# Nanobody recognition of a bacterial peptidase A2 domain

The target is a bacterial peptidase A2 domain-containing protein. Its binding site spans several strands, a short helix and neighboring loops, mixing charged side chains with hydrophobic ones.

Target sequence: MIRYNWSKEISESFGSIMRPVAEIHIKDKNKIWRAVTMYVDSGADVSIIKRSFGELFGHKIKKGKKIRLKGIGSEIAAYIHKMDLLIGKHEIPLDVAIADTDNIPNLLGRKTLFDLFEIRFKNLKKQTHFSKTA

Starting nanobody (VHH) sequence: QVQLVESGGGLVQPGGSLRLSCAASGFTIGSSIMGWYRQAPGKQRELVARFLGNYPYDYADSVKGRFTISGDNAKNTVYLQMNSLKPEDTAVYYCNARVWPGSRGIEEYDYWGQGTQVTVSS

Co-folded model of the target and the binder:
């Protein structure tokens, strides 16, 4: 079981709050594990990283499959790339969307990951727990 | 509230060194793109370097090999080590962060510190 402590952050609407973040490692094109802090977001269909992270990791952004990410009041282009993530000691290949902008948070989303992990939001402990299934 | 507080600026002779600090509060630097920018009198603000999570990124050509951006996630602080300073490095240096405010929108906002003056003169 992997435990991630939440981060104390500021909401413009609600003041000081605790947000669920996780430090994830992504293997770059040079086979080096790079740490990325991502928000754990069960409302996100797919995991998303900022454009600059995709470029740092060596991806040619627009060579991925283009998709549109729709949010409240906005829509952005993103490009699907296959990546390897390290979560705890588990190396997991999955699709990650690289946004065509830096003006979006890094999000750890449902596709693939929620099939492989039971993810529990422990609000009283301010922790998110990842348990590998099987 | 989101806050960025720069420190470490000052007056130095050419060839000298300074280390700037940007202490962040209200968000985690590992979840944001952090940056140092500078603005000389009569010029537009320009990027000096970015820091993505744990990694230096996107140095301006005029500072490559002389300046190093780094971070300490435990202290929630980003640094700019400035070596071999030149008179053209004289500017106000600003810390910047792109922070997601936590609404259901996907838009992040830029936040700026008040700046710290760096003056390189004999």
């Amino acid at each position: 079981m992997i435990r991630y402590n939440w981060s104390k952050e500021i909401s413009e609407s609600f003041g000081s709050i605790m947000r669920p973040v996780a430090e994830i490692h992504i293997k770059d094109k040079n086979k080096i594990w790079r740490a990325v802090t991502m928000y754990v977001d069960s409302g996100a269909d797919v995991s998303i990283i900022k454009r600059s992270f995709g470029e740092l990791f060596g991806h040619k952004i627009k060579k991925g499959k283009k998709i549109r990410l729709k949010g409240i009041g906005s829509e952005i282009a993103a490009y699907i790339h296959k990546m390897d993530l390290l979560i705890g000691k588990h190396e997991i290949p999955l699709d990650v969307a690289i946004a065509d902008t830096d003006n979006i948070p890094n999000l750890l989303g449902r596709k693939t990951l929620f099939d492989l992990f039971e993810i529990r939001f422990k609000n009283l402990k301010k922790q998110t727990h990842f348990s590998k299934t099987a | 509230q989101v806050q960025l507080v720069e420190s470490g600026g000052g007056l130095v002779q050419p060839g000298g060194s300074l280390r700037l600090s940007c202490a962040a509060s209200g968000f985690t630097i590992g979840s944001s793109i952090m940056g140092w920018y500078r603005q000389a009198p009569g010029k537009q603000r320009e990027l000096v370097a970015r820091f993505l999570g744990n990694y230096p990124y996107d140095y301006a050509d005029s500072v490559k090999g002389r300046f190093t951006i780094s971070g300490d996630n435990a202290k929630n602080t980003v640094y700019l080590q400035m070596n071999s300073l030149k008179p053209e490095d004289t500017a106000v240096y600003y810390c910047n962060a792109r922070v997601w405010p936590g609404s259901r929108g996907i838009e992040e906002y830029d936040y700026w510190g008040q700046g710290t003056q760096v003056t390189v003169s004999s």

Numbering runs sequentially along each chain, not by an antibody scheme. All structures and binding effects described here are computed; none has been measured. Each mutant is built from and compared with the working design, the best so far. Target residues are labeled as such, and all others belong to the nanobody.

1. Pro101 to Leu alters a CDR3 residue that rests against target Glu12 and hydrogen-bonds through its backbone to target Arg19. The mutant ranks lower and is set aside. It cannot be placed reliably on the target, so its contacts are unknown. The proline ring may hold the loop in a useful shape.

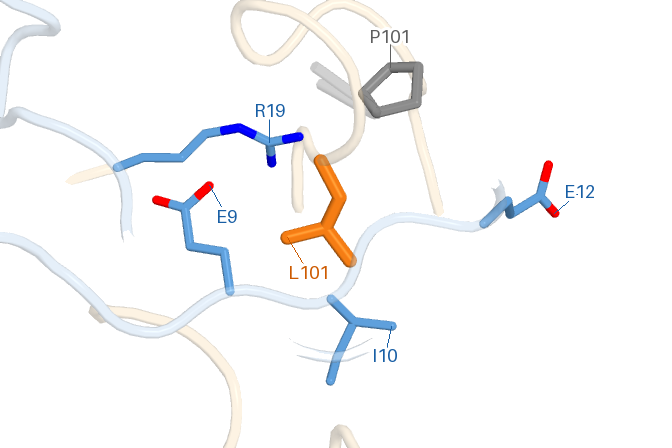
Pro101 to Leu near target Glu12 and Arg19, with the old side chain gray, the new one orange and target residues blue. In every panel, a dashed line is a polar contact in that particular model; the text follows the consensus of the predictions, so the two can differ.

2. Ser31 to Thr, in CDR1, is paired with Gly102 to Trp, in CDR3. The serine lies against target Thr37 and Tyr39, while the glycine only grazes target Arg19. The calculation disfavors the pair and yields no dependable complex. A large indole may be hard to accommodate in place of glycine, but the two effects are not separated.

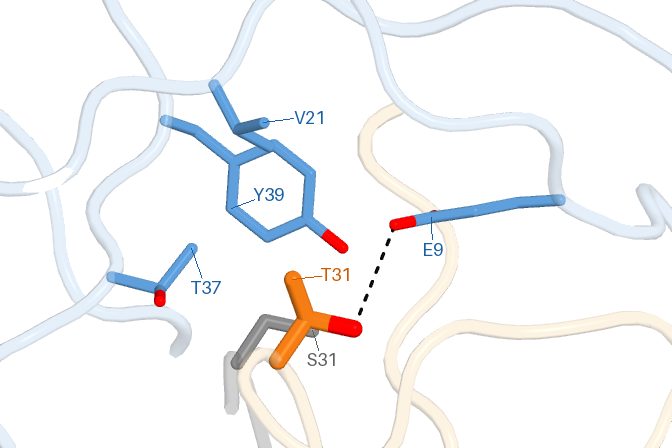
Ser31 to Thr, with target Thr37 and Tyr39.

3. Gly26 to Ser and Leu52 to Glu come together. Gly26, in CDR1, bonds backbone to backbone with target Ile10; Leu52, in CDR2, covers target Ser52 and Phe53. Predicted binding is weaker, and the binding geometry is uncertain. A carboxylate beside a phenyl ring is a plausible liability, though either mutation could be responsible.

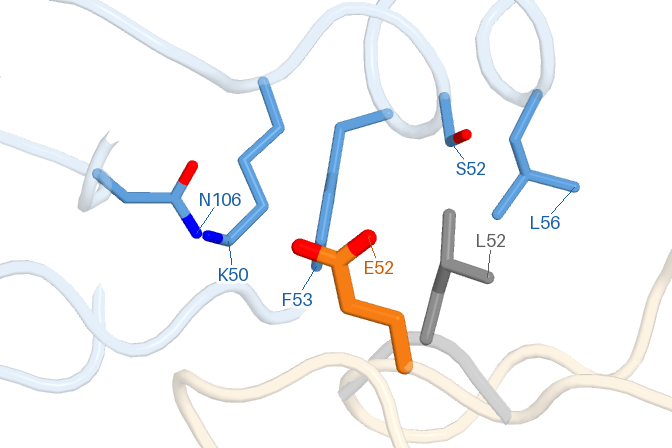
Leu52 to Glu, overlaid on the earlier pose, with target Ser52, Phe53 and Leu56.

4. Gly102 to Ala adds just a methyl group at the glancing contact with target Arg19. This mutant ranks lower, with no trustworthy placement. So small a change suggests that the loop needs a backbone conformation most accessible to glycine.

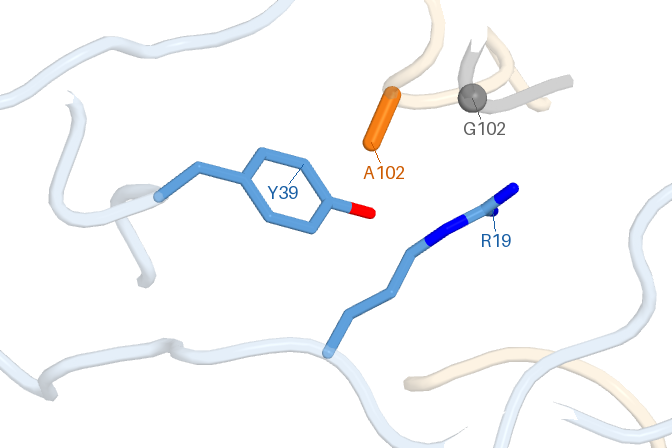
Gly102 to Ala, with target Arg19 and Tyr39.

5. Tyr57 to Phe accompanies Pro101 to Gly. The CDR2 tyrosine touches target Ser52 and Leu56 and hydrogen-bonds to target Glu55; the proline meets target Glu12 and Arg19. The combination is disfavored by the calculation, and its orientation is unresolved. Losing the hydroxyl, loosening CDR3, or both could account for this.

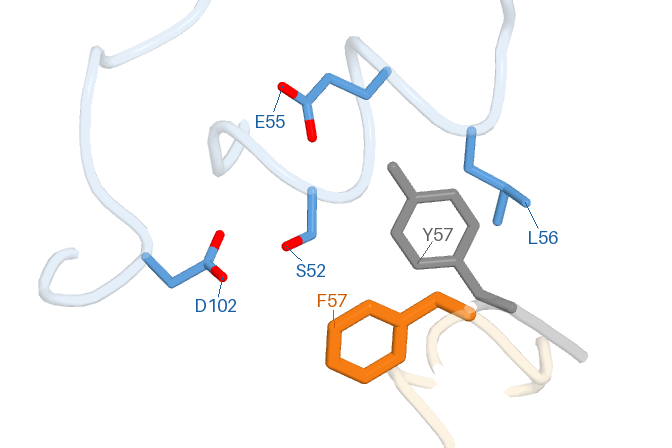
Tyr57 to Phe, with target Ser52, Glu55 and Leu56.

6. Gly102 to Ser, beside target Arg19, joins Glu108 to Met. This CDR3 glutamate forms a salt bridge with target Lys50, bonds to the backbone of target Asn103 and lies along target Asn103 to Pro105. Predicted binding weakens, with no reliable structure to inspect. Methionine cannot supply the charge, and serine may restrict the loop. The starting sequence remains the working design.

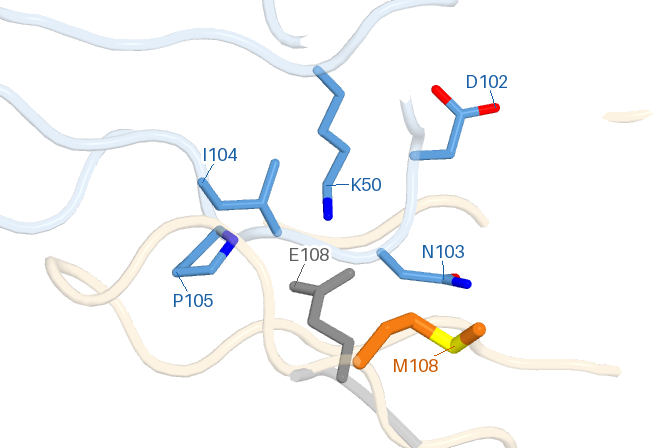
Glu108 to Met, overlaid on the earlier pose, with target Lys50 and Asn103 to Pro105.

7. Ile106 to Phe enlarges a CDR3 side chain that sits against target Ile76 and Ile104. The mutant ranks higher and becomes the working design. The ring keeps those neighbors and reaches target Lys70 and Gly71, probably covering this largely nonpolar patch more fully.

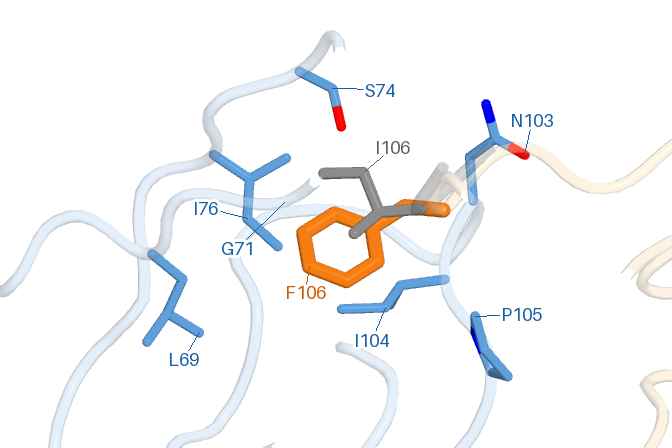
Ile106 to Phe, with target Leu69, Gly71, Ile76 and Ile104.

8. Asn54 to Tyr replaces a CDR2 residue that scarcely reaches target Glu23 and Ala35. Predicted binding is much stronger, and the mutation is carried forward. Tyrosine lies against target Glu23, Ala35 and Val36 and hydrogen-bonds to target Glu23 and Thr37. Nearby, Gly30 gains a backbone bond to target Thr37, while Thr28 loses its bond to target Ser7. A long ring with a polar tip apparently suits this mixed strand surface.

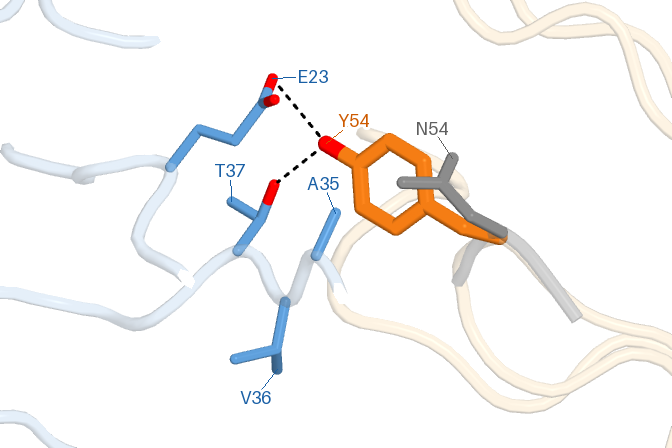
Asn54 to Tyr, with target Glu23, Ala35, Val36 and Thr37.

9. Tyr57 to Phe and Glu108 to Met remove the groups that engage target Glu55 and Lys50, respectively. The calculation disfavors this mutant. Phe57 retains only target Ser52, and Met108 touches target Asn103 and Ile104 without a salt bridge. Nonpolar contact seems a poor substitute for the polar pairings, although the cost cannot be divided between them.

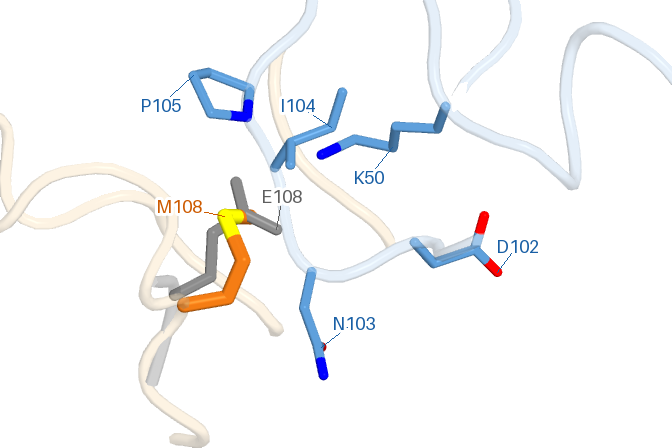
Glu108 to Met, with target Lys50, Asn103 and Ile104.

10. Ser31 to Thr is made alone, at a residue now resting on target Thr37. Predicted binding is essentially unchanged, and serine stays. Threonine adds contact with target Tyr39 and Thr28 regains target Ser7, but the Gly30 backbone bond disappears, perhaps an even trade. This tolerance points toward Trp102 as the liability in mutant 2.

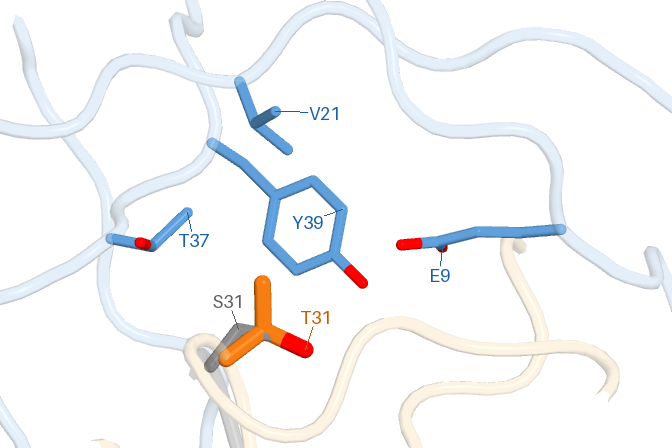
Ser31 to Thr, with target Glu9, Thr37 and Tyr39.

11. Ile33 to Thr, in CDR1, is combined with Arg104 to Thr, in CDR3. The isoleucine abuts target Lys50 and Asp102, and the arginine lies on target Ile72. The mutant ranks far lower. Thr104 still touches target Ile72, whereas Thr33 loses target Asp102 and hardly reaches target Lys50. Poorer packing at position 33 is a likely contributor, but removing the arginine may also matter.

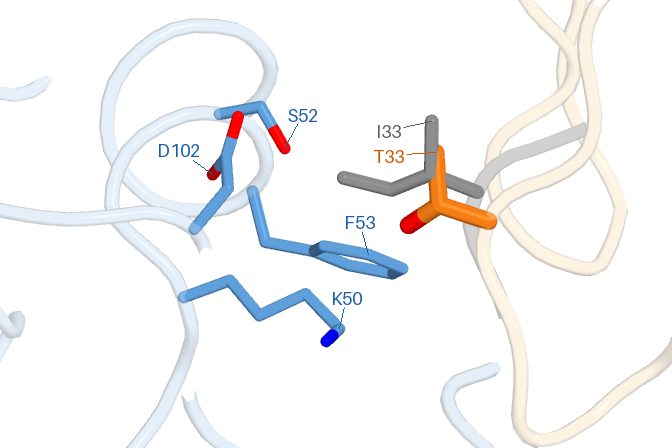
Ile33 to Thr, with target Lys50 and Asp102.

12. Glu108 to Tyr puts an aromatic ring in place of the partner of target Lys50, Asn103 and Ile104. Predicted binding is much weaker. Tyrosine touches only target Asn103, and Leu52 and Tyr57 both lose target Leu56. The position evidently prefers an acid, though the ring's bulk may add to the penalty by shifting the interface.

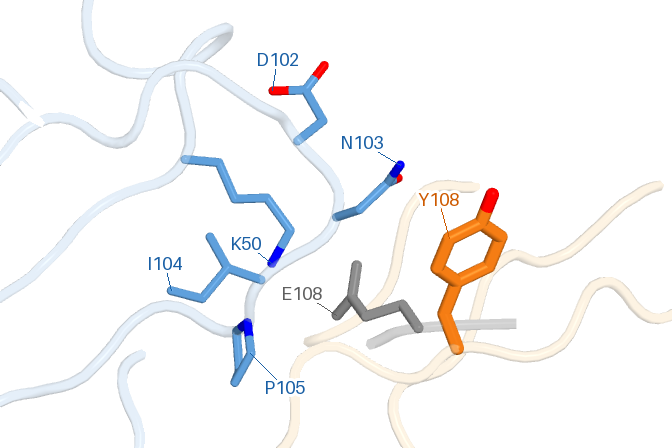
Glu108 to Tyr, with target Lys50, Asn103 and Ile104.

13. Arg98 to Lys and Phe106 to Trp both alter CDR3. The arginine hydrogen-bonds to target Asn103; the phenylalanine contacts target Leu69 to Gly71, Ile76 and Ile104. The calculation favors the pair, which enters the working design. Lys98 keeps the hydrogen bond and also meets target Asp102. Trp106 retains target Ile104 but otherwise moves to target Ala44, Ile48 and Leu107. The indole may fit this hydrophobic cluster well, yet neither mutation can be credited alone.

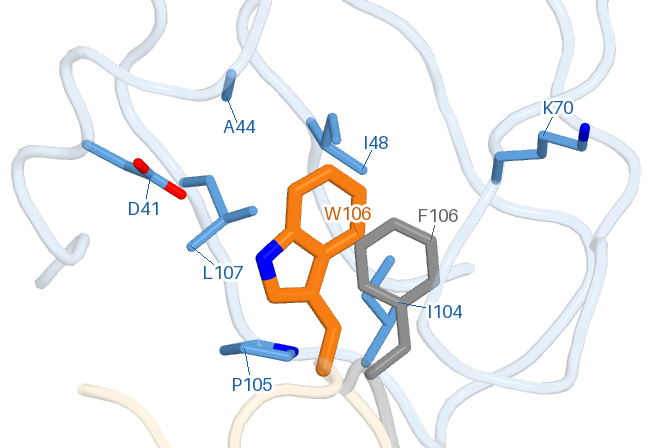
Phe106 to Trp, with target Ala44, Ile48, Ile104 and Leu107.

14. Gly102 to Phe introduces a ring where the nanobody just brushes target Arg19. The mutant ranks much lower. Phenylalanine finds no consistent partner, Lys98 loses target Asp102 and Asn103, and Trp100 loses its backbone bond to target Arg19. These losses suggest a disturbance that spreads along CDR3.

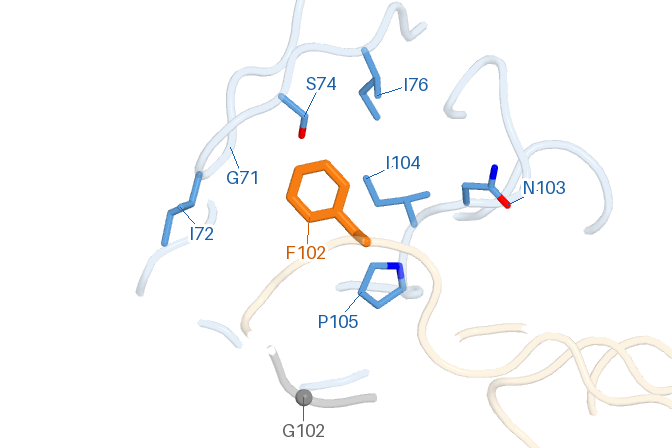
Gly102 to Phe, with the old nanobody overlaid on the new pose near target Ile72, Ile76 and Ile104.

15. Ser31 to Asn, at the contact with target Thr37, is added along with Gly102 to Phe, near target Arg19. The calculation strongly disfavors the result. Asn31 hydrogen-bonds to target Asn106, and Phe102 now meets target Tyr39, Asp41 and Leu107. However, Ile33, Tyr57 and Lys98 lose contact with target Lys50, Ser52 and Asp102, respectively. The new interactions appear to come at the expense of the established fit.

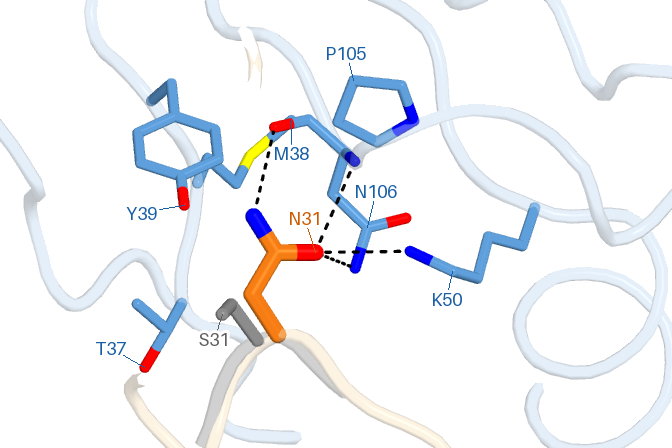
Ser31 to Asn, with target Thr37, Tyr39 and Asn106.

16. Ser31 to Pro and Glu108 to Thr change the neighbor of target Thr37 and the partner of target Lys50. Predicted binding is weaker. Pro31 touches target Thr37 and Tyr39, and Thr108 hydrogen-bonds to target Asn103, but the salt bridge is gone, as are hydrogen bonds from Gly30, Lys98 and Trp100. Both the missing charge and a constrained CDR1 could contribute.

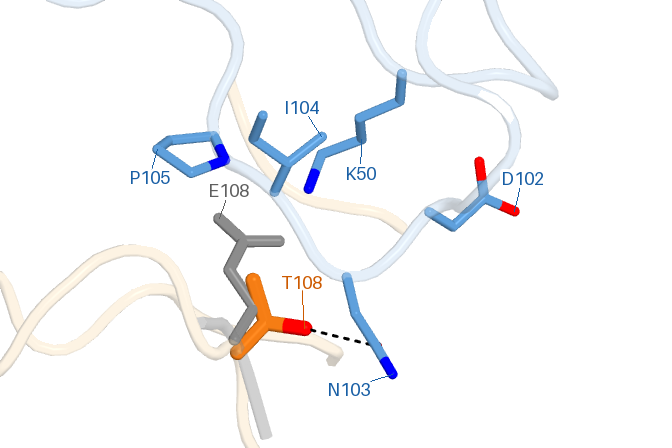
Glu108 to Thr, with target Lys50, Asn103 and Ile104.

17. Gly30 to Arg, at the backbone bond with target Thr37, is paired with Glu108 to Leu, opposite target Lys50. This mutant ranks lower. Arg30 touches target Thr37 without that bond, and Lys98 loses its partners. Leu108 preserves the packing along target Asn103 to Pro105 but cannot form the salt bridge, which again suggests that charge matters, although Arg30 may share the cost.

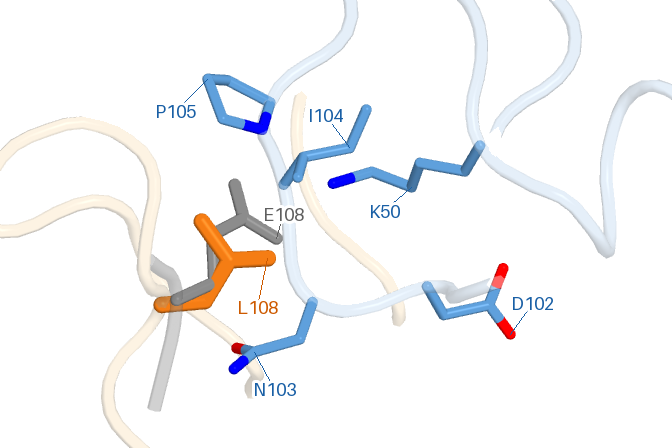
Glu108 to Leu, with target Lys50 and Asn103 to Pro105.

The best design overall is mutant 13, which differs from the start by Asn54 to Tyr, Arg98 to Lys and Ile106 to Trp. It ranks far higher than the starting nanobody, and its interface is modeled with confidence.

Final sequence: QVQLVESGGGLVQPGGSLRLSCAASGFTIGSSIMGWYRQAPGKQRELVARFLGYYPYDYADSVKGRFTISGDNAKNTVYLQMNSLKPEDTAVYYCNAKVWPGSRGWEEYDYWGQGTQVTVSS

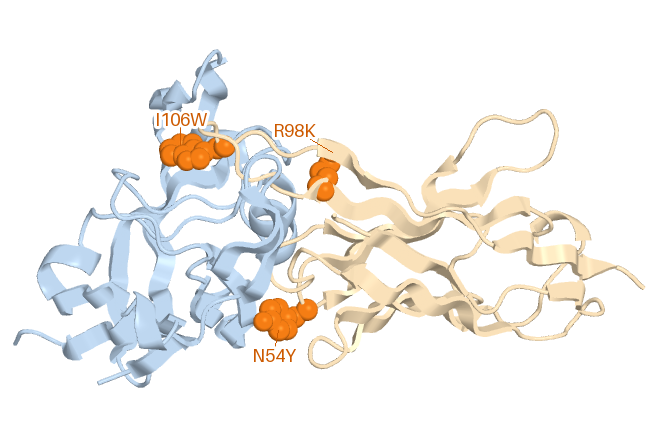
The final complex, with the target pale blue, the nanobody pale orange and the side chains that differ from the start as orange spheres.

The predictions favor aromatic side chains at two places on this target: a tyrosine at nanobody position 54, spanning target Glu23 and Ala35 to Thr37, and a large ring at position 106, beside target Ile104. They also favor retaining Glu108 opposite target Lys50, since every mutant lacking it ranks lower. Leu52, Tyr55 and Tyr57 cover the target helix, Ile33 and Lys98 meet target Asp102, and Trp100 lies on target Arg19, Tyr39 and Pro105, though their individual contributions are not isolated. Position 31 tolerates serine or threonine.

The calculations argue against neutral replacements for Glu108 and against replacing Pro101 or Gly102, which probably shape CDR3. Added bulk is favored where it extends the existing fit, and disfavored where it displaces contacts already made.